# Designing a nanobody against a Pseudomonadota peptidase

The target was a peptidase from Pseudomonadota, possibly a single domain of it.

Target sequence: MSACAGSEPFALQVIGNSMMPEFPDGCIVIIEPDGVIKDGSYVVADTDEEVLLRRARTDGNKWWLEALEPGHPDIPSPGPTSMRGLVIQRAGRRRKDRKYYL

Starting nanobody, numbered sequentially rather than by an antibody scheme: QVQLQESGGGLVQAGGSLRLSCAASERIFRFFAVGWFRQAPGREREFLAQIYVVFGKPYYAESVKDRTTISRDNAKNTVYLEMNNLNADDTGIYFCAASRSLNDSKRVEMQYWGQGTQVTVSS

In silico complex, binder last:
């Protein structure tokens, strides 16, 4: 279970290259704590060792977390209960840098 | 300008407990994580605990997890560190730190730091 009732979306700066090219180093994303997570959602997720921005994937039975940049192994996940929020927007100063995710 | 202010340090008897407070100049929900670190004389700064502020989930260094609690009070815009069963090795400067960033490493890299509060454990 992610956030309690009444939680508001929040901004988060992405640091690093694991989610290139979709989320470049330094970009700002907007996270919805109560968002519905499905296959292909971008999420803030707990792992055993850290909290990461990843693409959530499922085959209907299992969940795992993918980086977009090669060289990062997939991470098994218990599923949406370990995911802290859904990326709903990539912010940017220029219109072409902005993107909405639903 | 983000400012973090620690309080609650001072002299504590061995076997005792401490409770430190970190007050932020902004609402704490504008941060992704808030954490506590300490630095003993002549040693590198050591991670103790952090809390993912929106979610309320704590994460602790293995060395102190059995006697340490990090928590938040949303109404007071404050994050707390409690540590029990203190000994002389717990003497040092305790720093509050915060971040609005998520990085691809094991712990959140902190962007904002308080000035620190001295904790001294006596026998």
């Amino acid at each position: 279970m992610s956030a309690c009732a009444g939680s508001e979306p929040f901004a988060l700066q992405v640091i690093g290259n694991s989610m290139m090219p979709e989320f470049p180093d330094g970009c700002i994303v907007i996270i919805e704590p109560d968002g519905v997570i499905k296959d292909g959602s971008y999420v803030v997720a707990d792992t055993d060792e850290e909290v990461l921005l990843r693409r959530a994937r499922t085959d209907g039975n299992k969940w795992w977390l993918e980086a977009l940049e090669p060289g990062h192994p997939d991470i098994p996940s218990p599923g949406p209960t370990s995911m802290r929020g859904l990326v709903i927007q990539r912010a940017g100063r220029r219109r072409k840098d902005r993107k909405y995710y639903l | 300008q983000v400012q973090l202010q620690e309080s609650g340090g001072g002299l504590v008897q061995a076997g005792g407990s401490l409770r430190l407070s970190c007050a932020a100049s902004e609402r704490i929900f504008r941060f992704f994580a808030v954490g506590w670190f300490r630095q003993a004389p002549g040693r590198e700064r050591e991670f103790l605990a952090q809390i993912y502020v929106v979610f309320g989930k704590p994460y602790y260094a293995e060395s102190v997890k059995d006697r340490t609690t990090i928590s938040r009070d949303n109404a007071k815009n404050t994050v707390y560190l409690e540590m029990n069963n203190l000994n002389a090795d717990d003497t040092g400067i305790y720093f509050c730190a915060a971040s609005r960033s998520l990085n691809d490493s094991k712990r959140v890299e902190m962007q904002y730091w308080g000035q620190g509060t001295q904790v001294t454990v006596s026998s």

All structures and all gains or losses in binding were computed, and none was checked by experiment.

## The CDR2 and CDR3 contacts

The first candidate introduced Y52V and L102D into the starting nanobody, the initial template. Y52 had rested against target V51, while L102 touched target L12, V51, L52 and L53 and formed backbone hydrogen bonds with Q13 and I15. The candidate underperformed in silico, and no reliable pose emerged. Burying a charge among hydrophobic residues was probably costly, although shrinking Y52 may also have contributed.

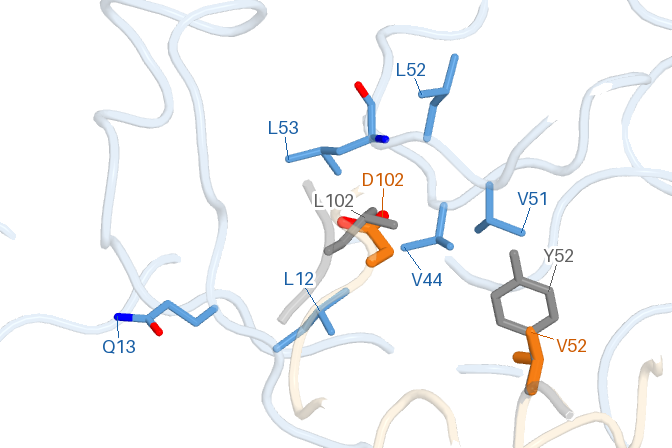
Y52V and L102D overlaid on the template's pose near target L12, V51 and L53, with old side chains gray, new ones orange and target residues blue. In every panel, a dashed line is a polar contact in that particular model; a bond that most other predictions lack is treated as absent in the text.

F55E replaced a CDR2 ring that lay against target F10 and R84. The change was computed to be unfavorable, and the nanobody could not be placed with confidence. Glutamate can pair with arginine, but that possibility apparently did not make up for the lost aromatic surface.

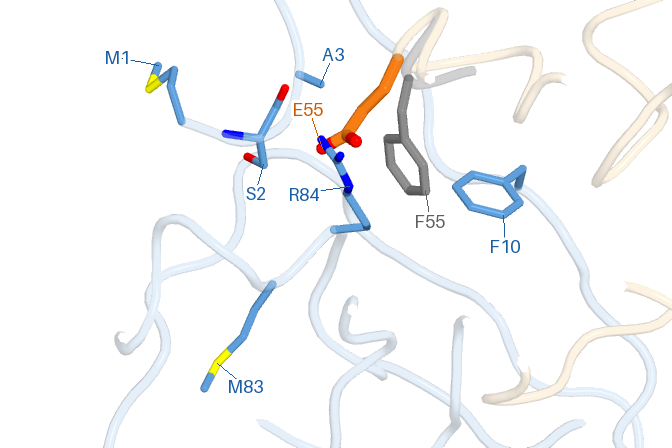
F55E overlaid on the template's pose near target F10 and R84.

In CDR3, N103K altered a residue touching target I15. This candidate was expected to be a weaker binder than the template. Its pose was uncertain, but a long, charged side chain may be a poor neighbor for isoleucine.

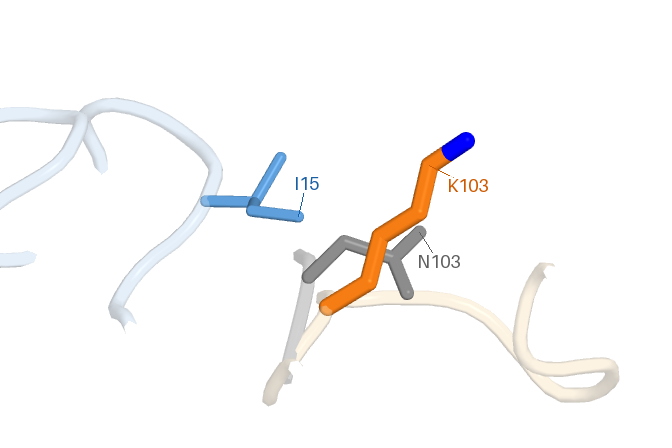
N103K beside target I15.

S105N enlarged a serine that only grazed target E50. Predicted binding was essentially unchanged, so the template was retained. The asparagine hydrogen-bonded to target H72, while nanobody K106 lost its salt bridge to target E49, and the gain and loss may have canceled.

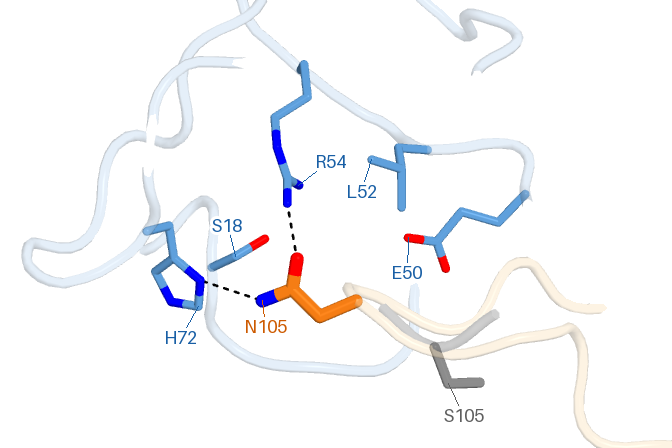
S105N near target E50 and H72.

V54L and K57Q were made together in CDR2. V54 had contacted target F10, and K57 had formed a salt bridge with target D46 while lying near the like charge of R84. The pair underperformed in silico and gave no dependable pose. Losing the salt bridge may have outweighed any relief of repulsion, or the leucine may have been too bulky.

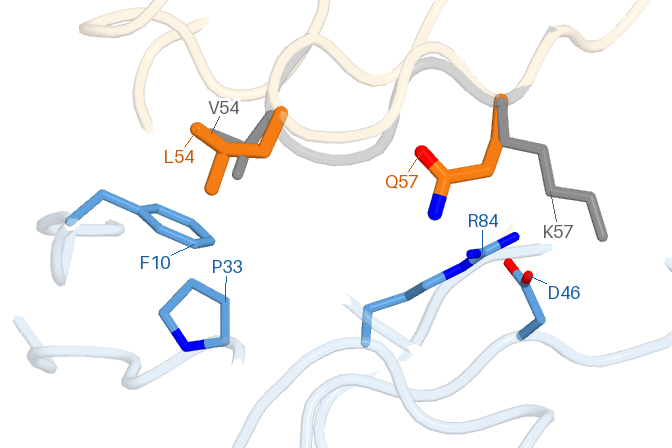
V54L and K57Q overlaid on the template's pose near target F10, D46 and R84.

D104N neutralized a CDR3 aspartate that touched target S18 and formed a salt bridge with target R54. It was computed to be unfavorable, leaving the pose unresolved. Because asparagine nearly matches aspartate in shape, the missing charge was the likely cause.

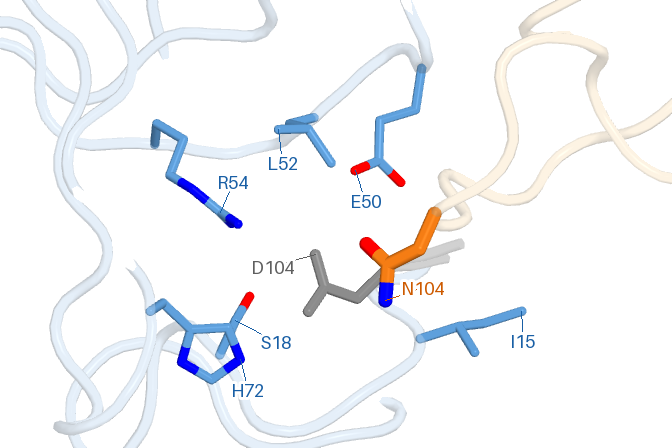
D104N near target S18 and R54.

F55Y added a hydroxyl to the ring beside target F10 and R84. A weaker binder was predicted, with no trustworthy pose. Aromatic character alone seemed insufficient here, perhaps because a polar group at the ring's tip found neither room nor a partner.

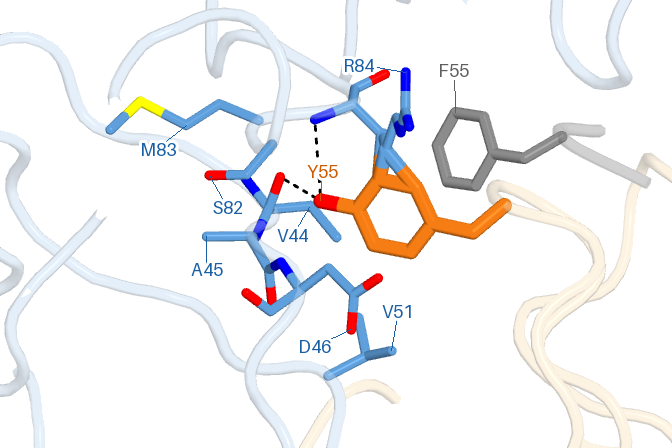
F55Y near target V44, D46 and R84.

## CDR3 along the target's strands

L102I rearranged the side chain lying among target L12, V51, L52 and L53. The candidate outperformed the starting design in silico by a wide margin and became the template. I102 kept the backbone hydrogen bonds to target Q13 and I15 but reached V44 in place of V51, while nanobody F55 moved from target F10 to V51. Branching closer to the backbone probably fitted this hydrophobic patch better.

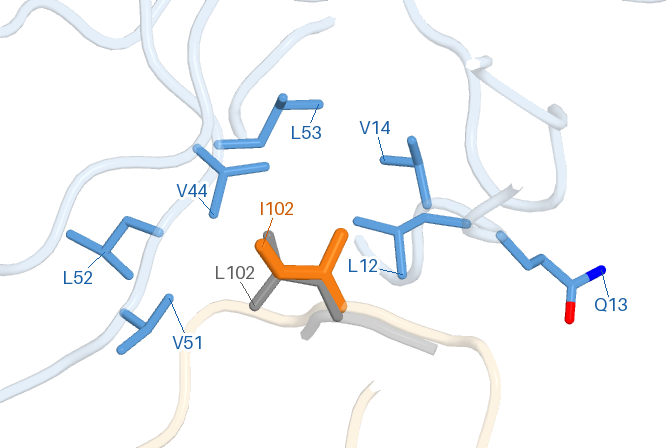
L102I among target L12, V44, V51 and L53.

On this template, S105V replaced the serine at the edge of target E50. The change was computed to be strongly unfavorable and was not kept. Valine made the same marginal contact, so the contacts did not explain the result.

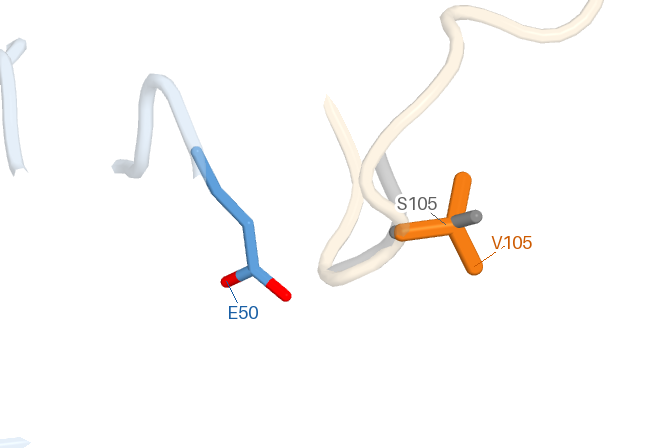
S105V beside target E50.

K106G removed a lysine that lay against target E49 and paired with its charge. The candidate was expected to be a much weaker binder, and it had no well-defined pose. Both the missing salt bridge and the flexibility of glycine could have unsettled the loop.

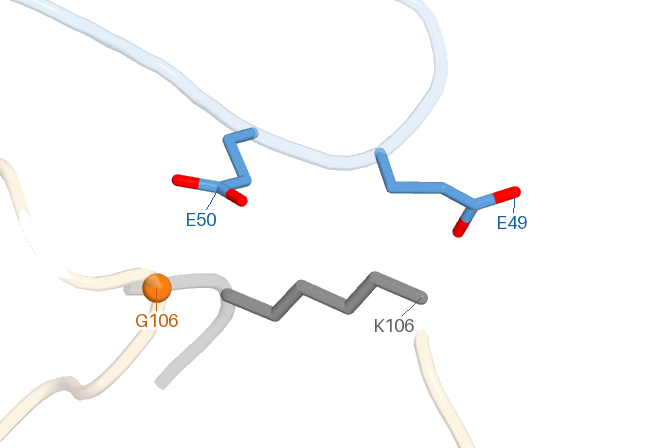
K106G near target E49 and E50.

S101L changed a serine that, in this template, contacted target Q13. It outperformed the template in silico and was carried forward. L101 touched both target Q13 and I15, suggesting that the larger nonpolar side chain covered this surface more fully. Elsewhere, nanobody F55 gained contact with target S82, and I102 lost contact with target L52.

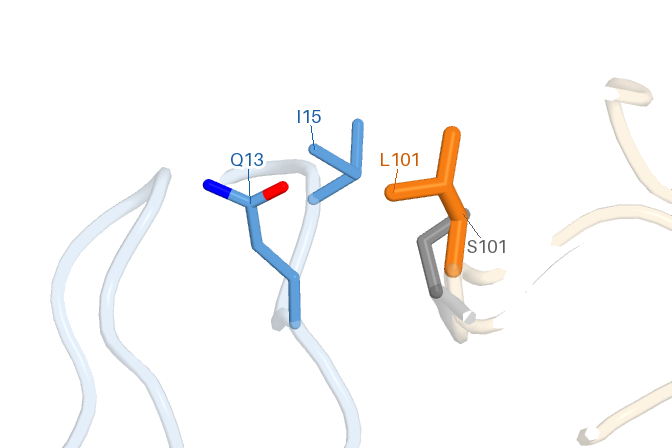
S101L beside target Q13 and I15.

## CDR1 and CDR2 alongside CDR3

The next candidate combined F55W with S105R. F55 by then lay against target V44, A45, D46, V51, S82 and R84, whereas S105 still only brushed target E50. The combination was computed to be favorable and became the template. W55 hydrogen-bonded to the backbone of target V44 and R84 and packed against both, as well as V51. Nanobody K57 gained a hydrogen bond to the target D48 backbone and contacts with E49 and E50, while R105 remained peripheral. Tryptophan, with its broad ring and hydrogen-bond donor, offered a plausible explanation, but neither change was tested alone.

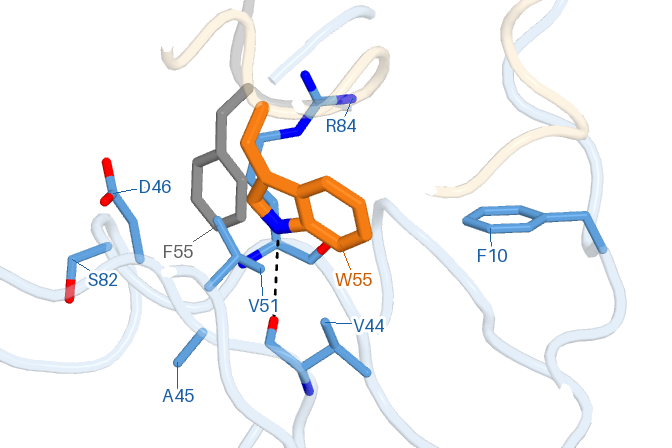
F55W among target V44, V51 and R84.

R30S and N103S shortened residues in CDR1 and CDR3. R30 had formed a salt bridge with target E8 and touched F10, and N103 had contacted target I15. This candidate was expected to be a stronger binder, and both changes entered the template. S30 only skimmed target F10 and A11, S103 kept the I15 contact, and nanobody R27 took over the salt bridge to E8. That exchange may have made R30 dispensable, although the benefit could not be assigned to either serine.

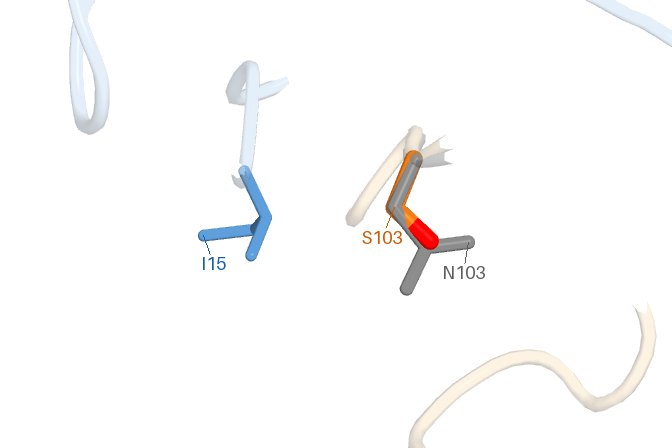
N103S beside target I15.

S30F and S103R then enlarged the same positions, the first near target F10 and A11 and the second against I15. The candidate underperformed badly in silico. F30 found no stable partner, while R103 still touched I15. The pose shifted, separating nanobody K57 from target E49 and framework R72 from the like-charged target R84. Added bulk at either site may have displaced the nanobody.

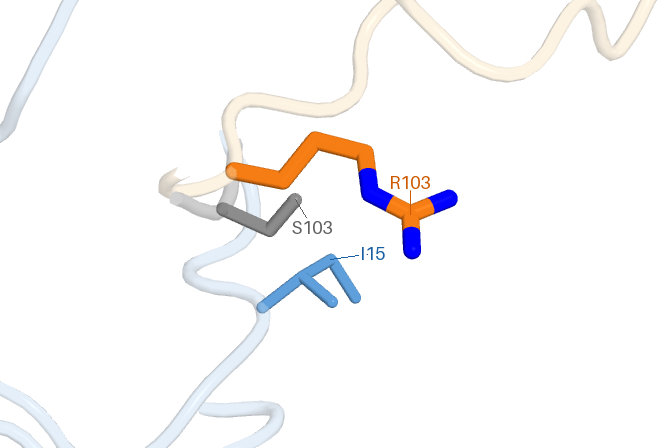
S103R beside target I15.

Y52V and W55L replaced both CDR2 rings that contacted target V51. W55 had also touched target V44 and bonded to the backbone of V44 and R84. The changes were computed to be highly unfavorable, and no credible pose was found. Smaller aliphatic residues probably left the surface poorly covered, and a leucine side chain cannot donate a hydrogen bond.

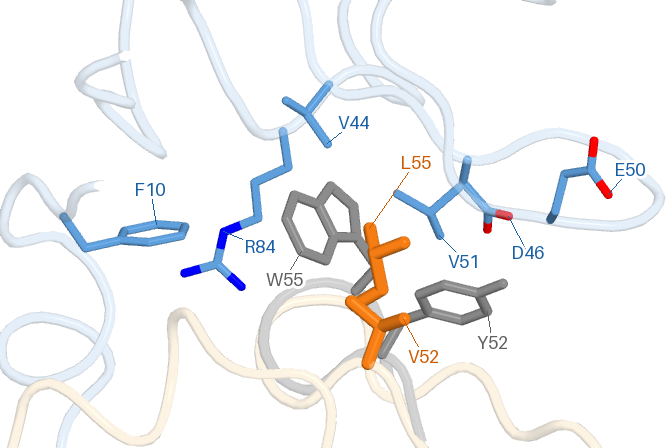
Y52V and W55L overlaid on the template's pose near target V44, V51 and R84.

## The polar residues of CDR3 and the CDR1 edge

R100G removed the side chain of a residue whose backbone bonded to that of target Q13. A much weaker binder was predicted. That bond survived, and nanobody V54 and I102 gained contacts with target P33 and L52, respectively. However, W55 lost its hydrogen bond to target V44, and K57 lost its hold on target D48 and E49. Glycine may have loosened CDR3 in a way that spread to CDR2.

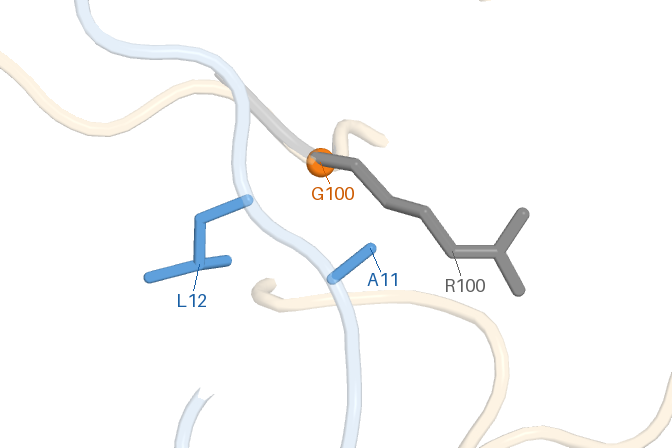
R100G near target A11 and L12.

D104S replaced the aspartate that now hydrogen-bonded to target S18, touched target L52 and paired with target R54. It greatly underperformed the template in silico. Serine made only glancing contacts with target E50, V51 and L52, and nanobody K57 again let go of target D48 and E49. As with D104N, the negative charge appeared important.

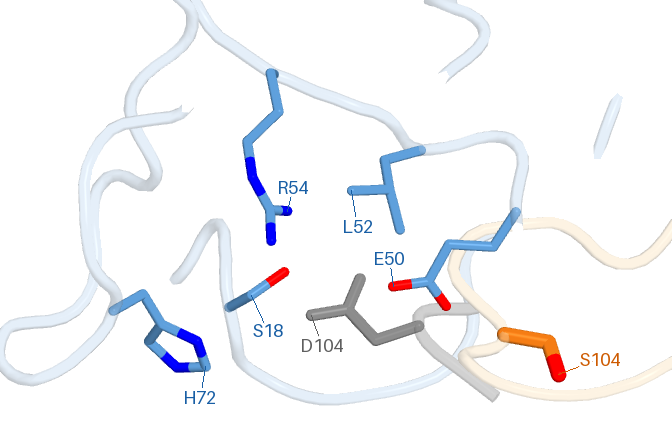
D104S near target S18, L52 and R54.

S103A and D104T altered both the contact with target I15 and the neighboring link to target S18 and R54. The pair was computed to be strongly unfavorable. In a shifted pose, A103 made a backbone hydrogen bond with target L53, and T104 bonded to target I15, N17, S18 and R54. Nanobody R27 lost its salt bridge to target E8, and W55 lost its bond to target V44 and its contact with V51. The new hydrogen bonds apparently could not repay these losses and that of the aspartate's charge.

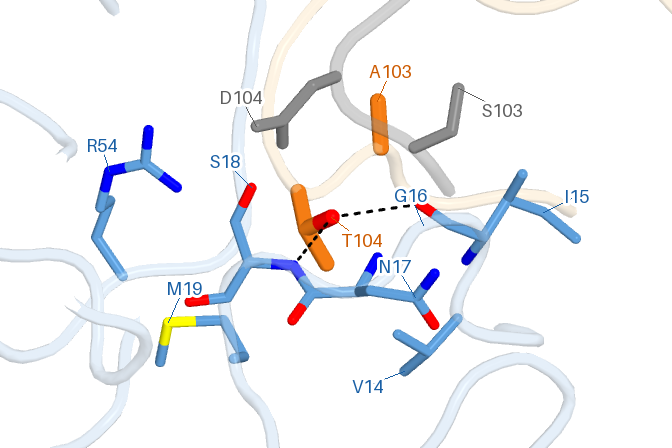
S103A and D104T near target I15, N17, S18 and R54.

In CDR1, F29V replaced a ring resting on target G6. The candidate performed about as well as the template in silico and was not adopted. V29 made only faint contact with target F10, suggesting that the ring had contributed little.

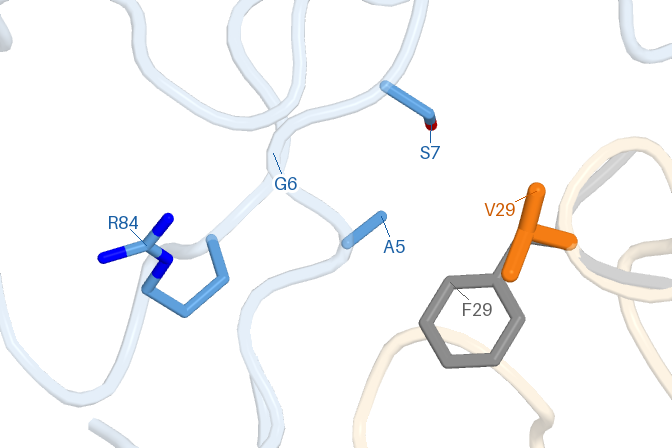
F29V near target A5, G6 and S7.

## The whole interface

The best design carried R30S, F55W, S101L, L102I, N103S and S105R. It was expected to be a much stronger binder than the starting nanobody, and its interface was modelled with confidence.

Final sequence: QVQLQESGGGLVQAGGSLRLSCAASERIFSFFAVGWFRQAPGREREFLAQIYVVWGKPYYAESVKDRTTISRDNAKNTVYLEMNNLNADDTGIYFCAASRLISDRKRVEMQYWGQGTQVTVSS

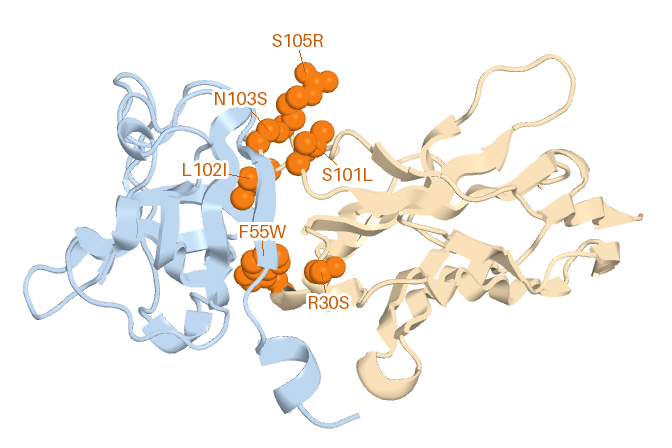
The final complex, with the target pale blue, the nanobody pale orange and side chains that differ from the start shown as orange spheres.

The predictions favored a CDR3 that paired its backbone with target Q13 and I15, laid L101 over those residues, and set I102 against target L12, V14, V44 and L53. Beside this hydrophobic core, they favored complementary charges: nanobody D104 with target R54, K106 with target E49 and, less certainly, K57 with target D46. In CDR2, the preferred arrangement placed Y52 and W55 against target V51, with W55 also bonding to the target backbone. Small residues suited nanobody positions 30 and 103, although these were only tested in combination, and position 29 tolerated valine.

The predictions argued against neutralizing nanobody D104 and against glycine at 100 or 106, glutamate or tyrosine at 55, lysine at 103 and valine at 105. Paired changes also cast doubt on a charge at 102, arginine at 103 and smaller aliphatic residues in place of the CDR2 rings.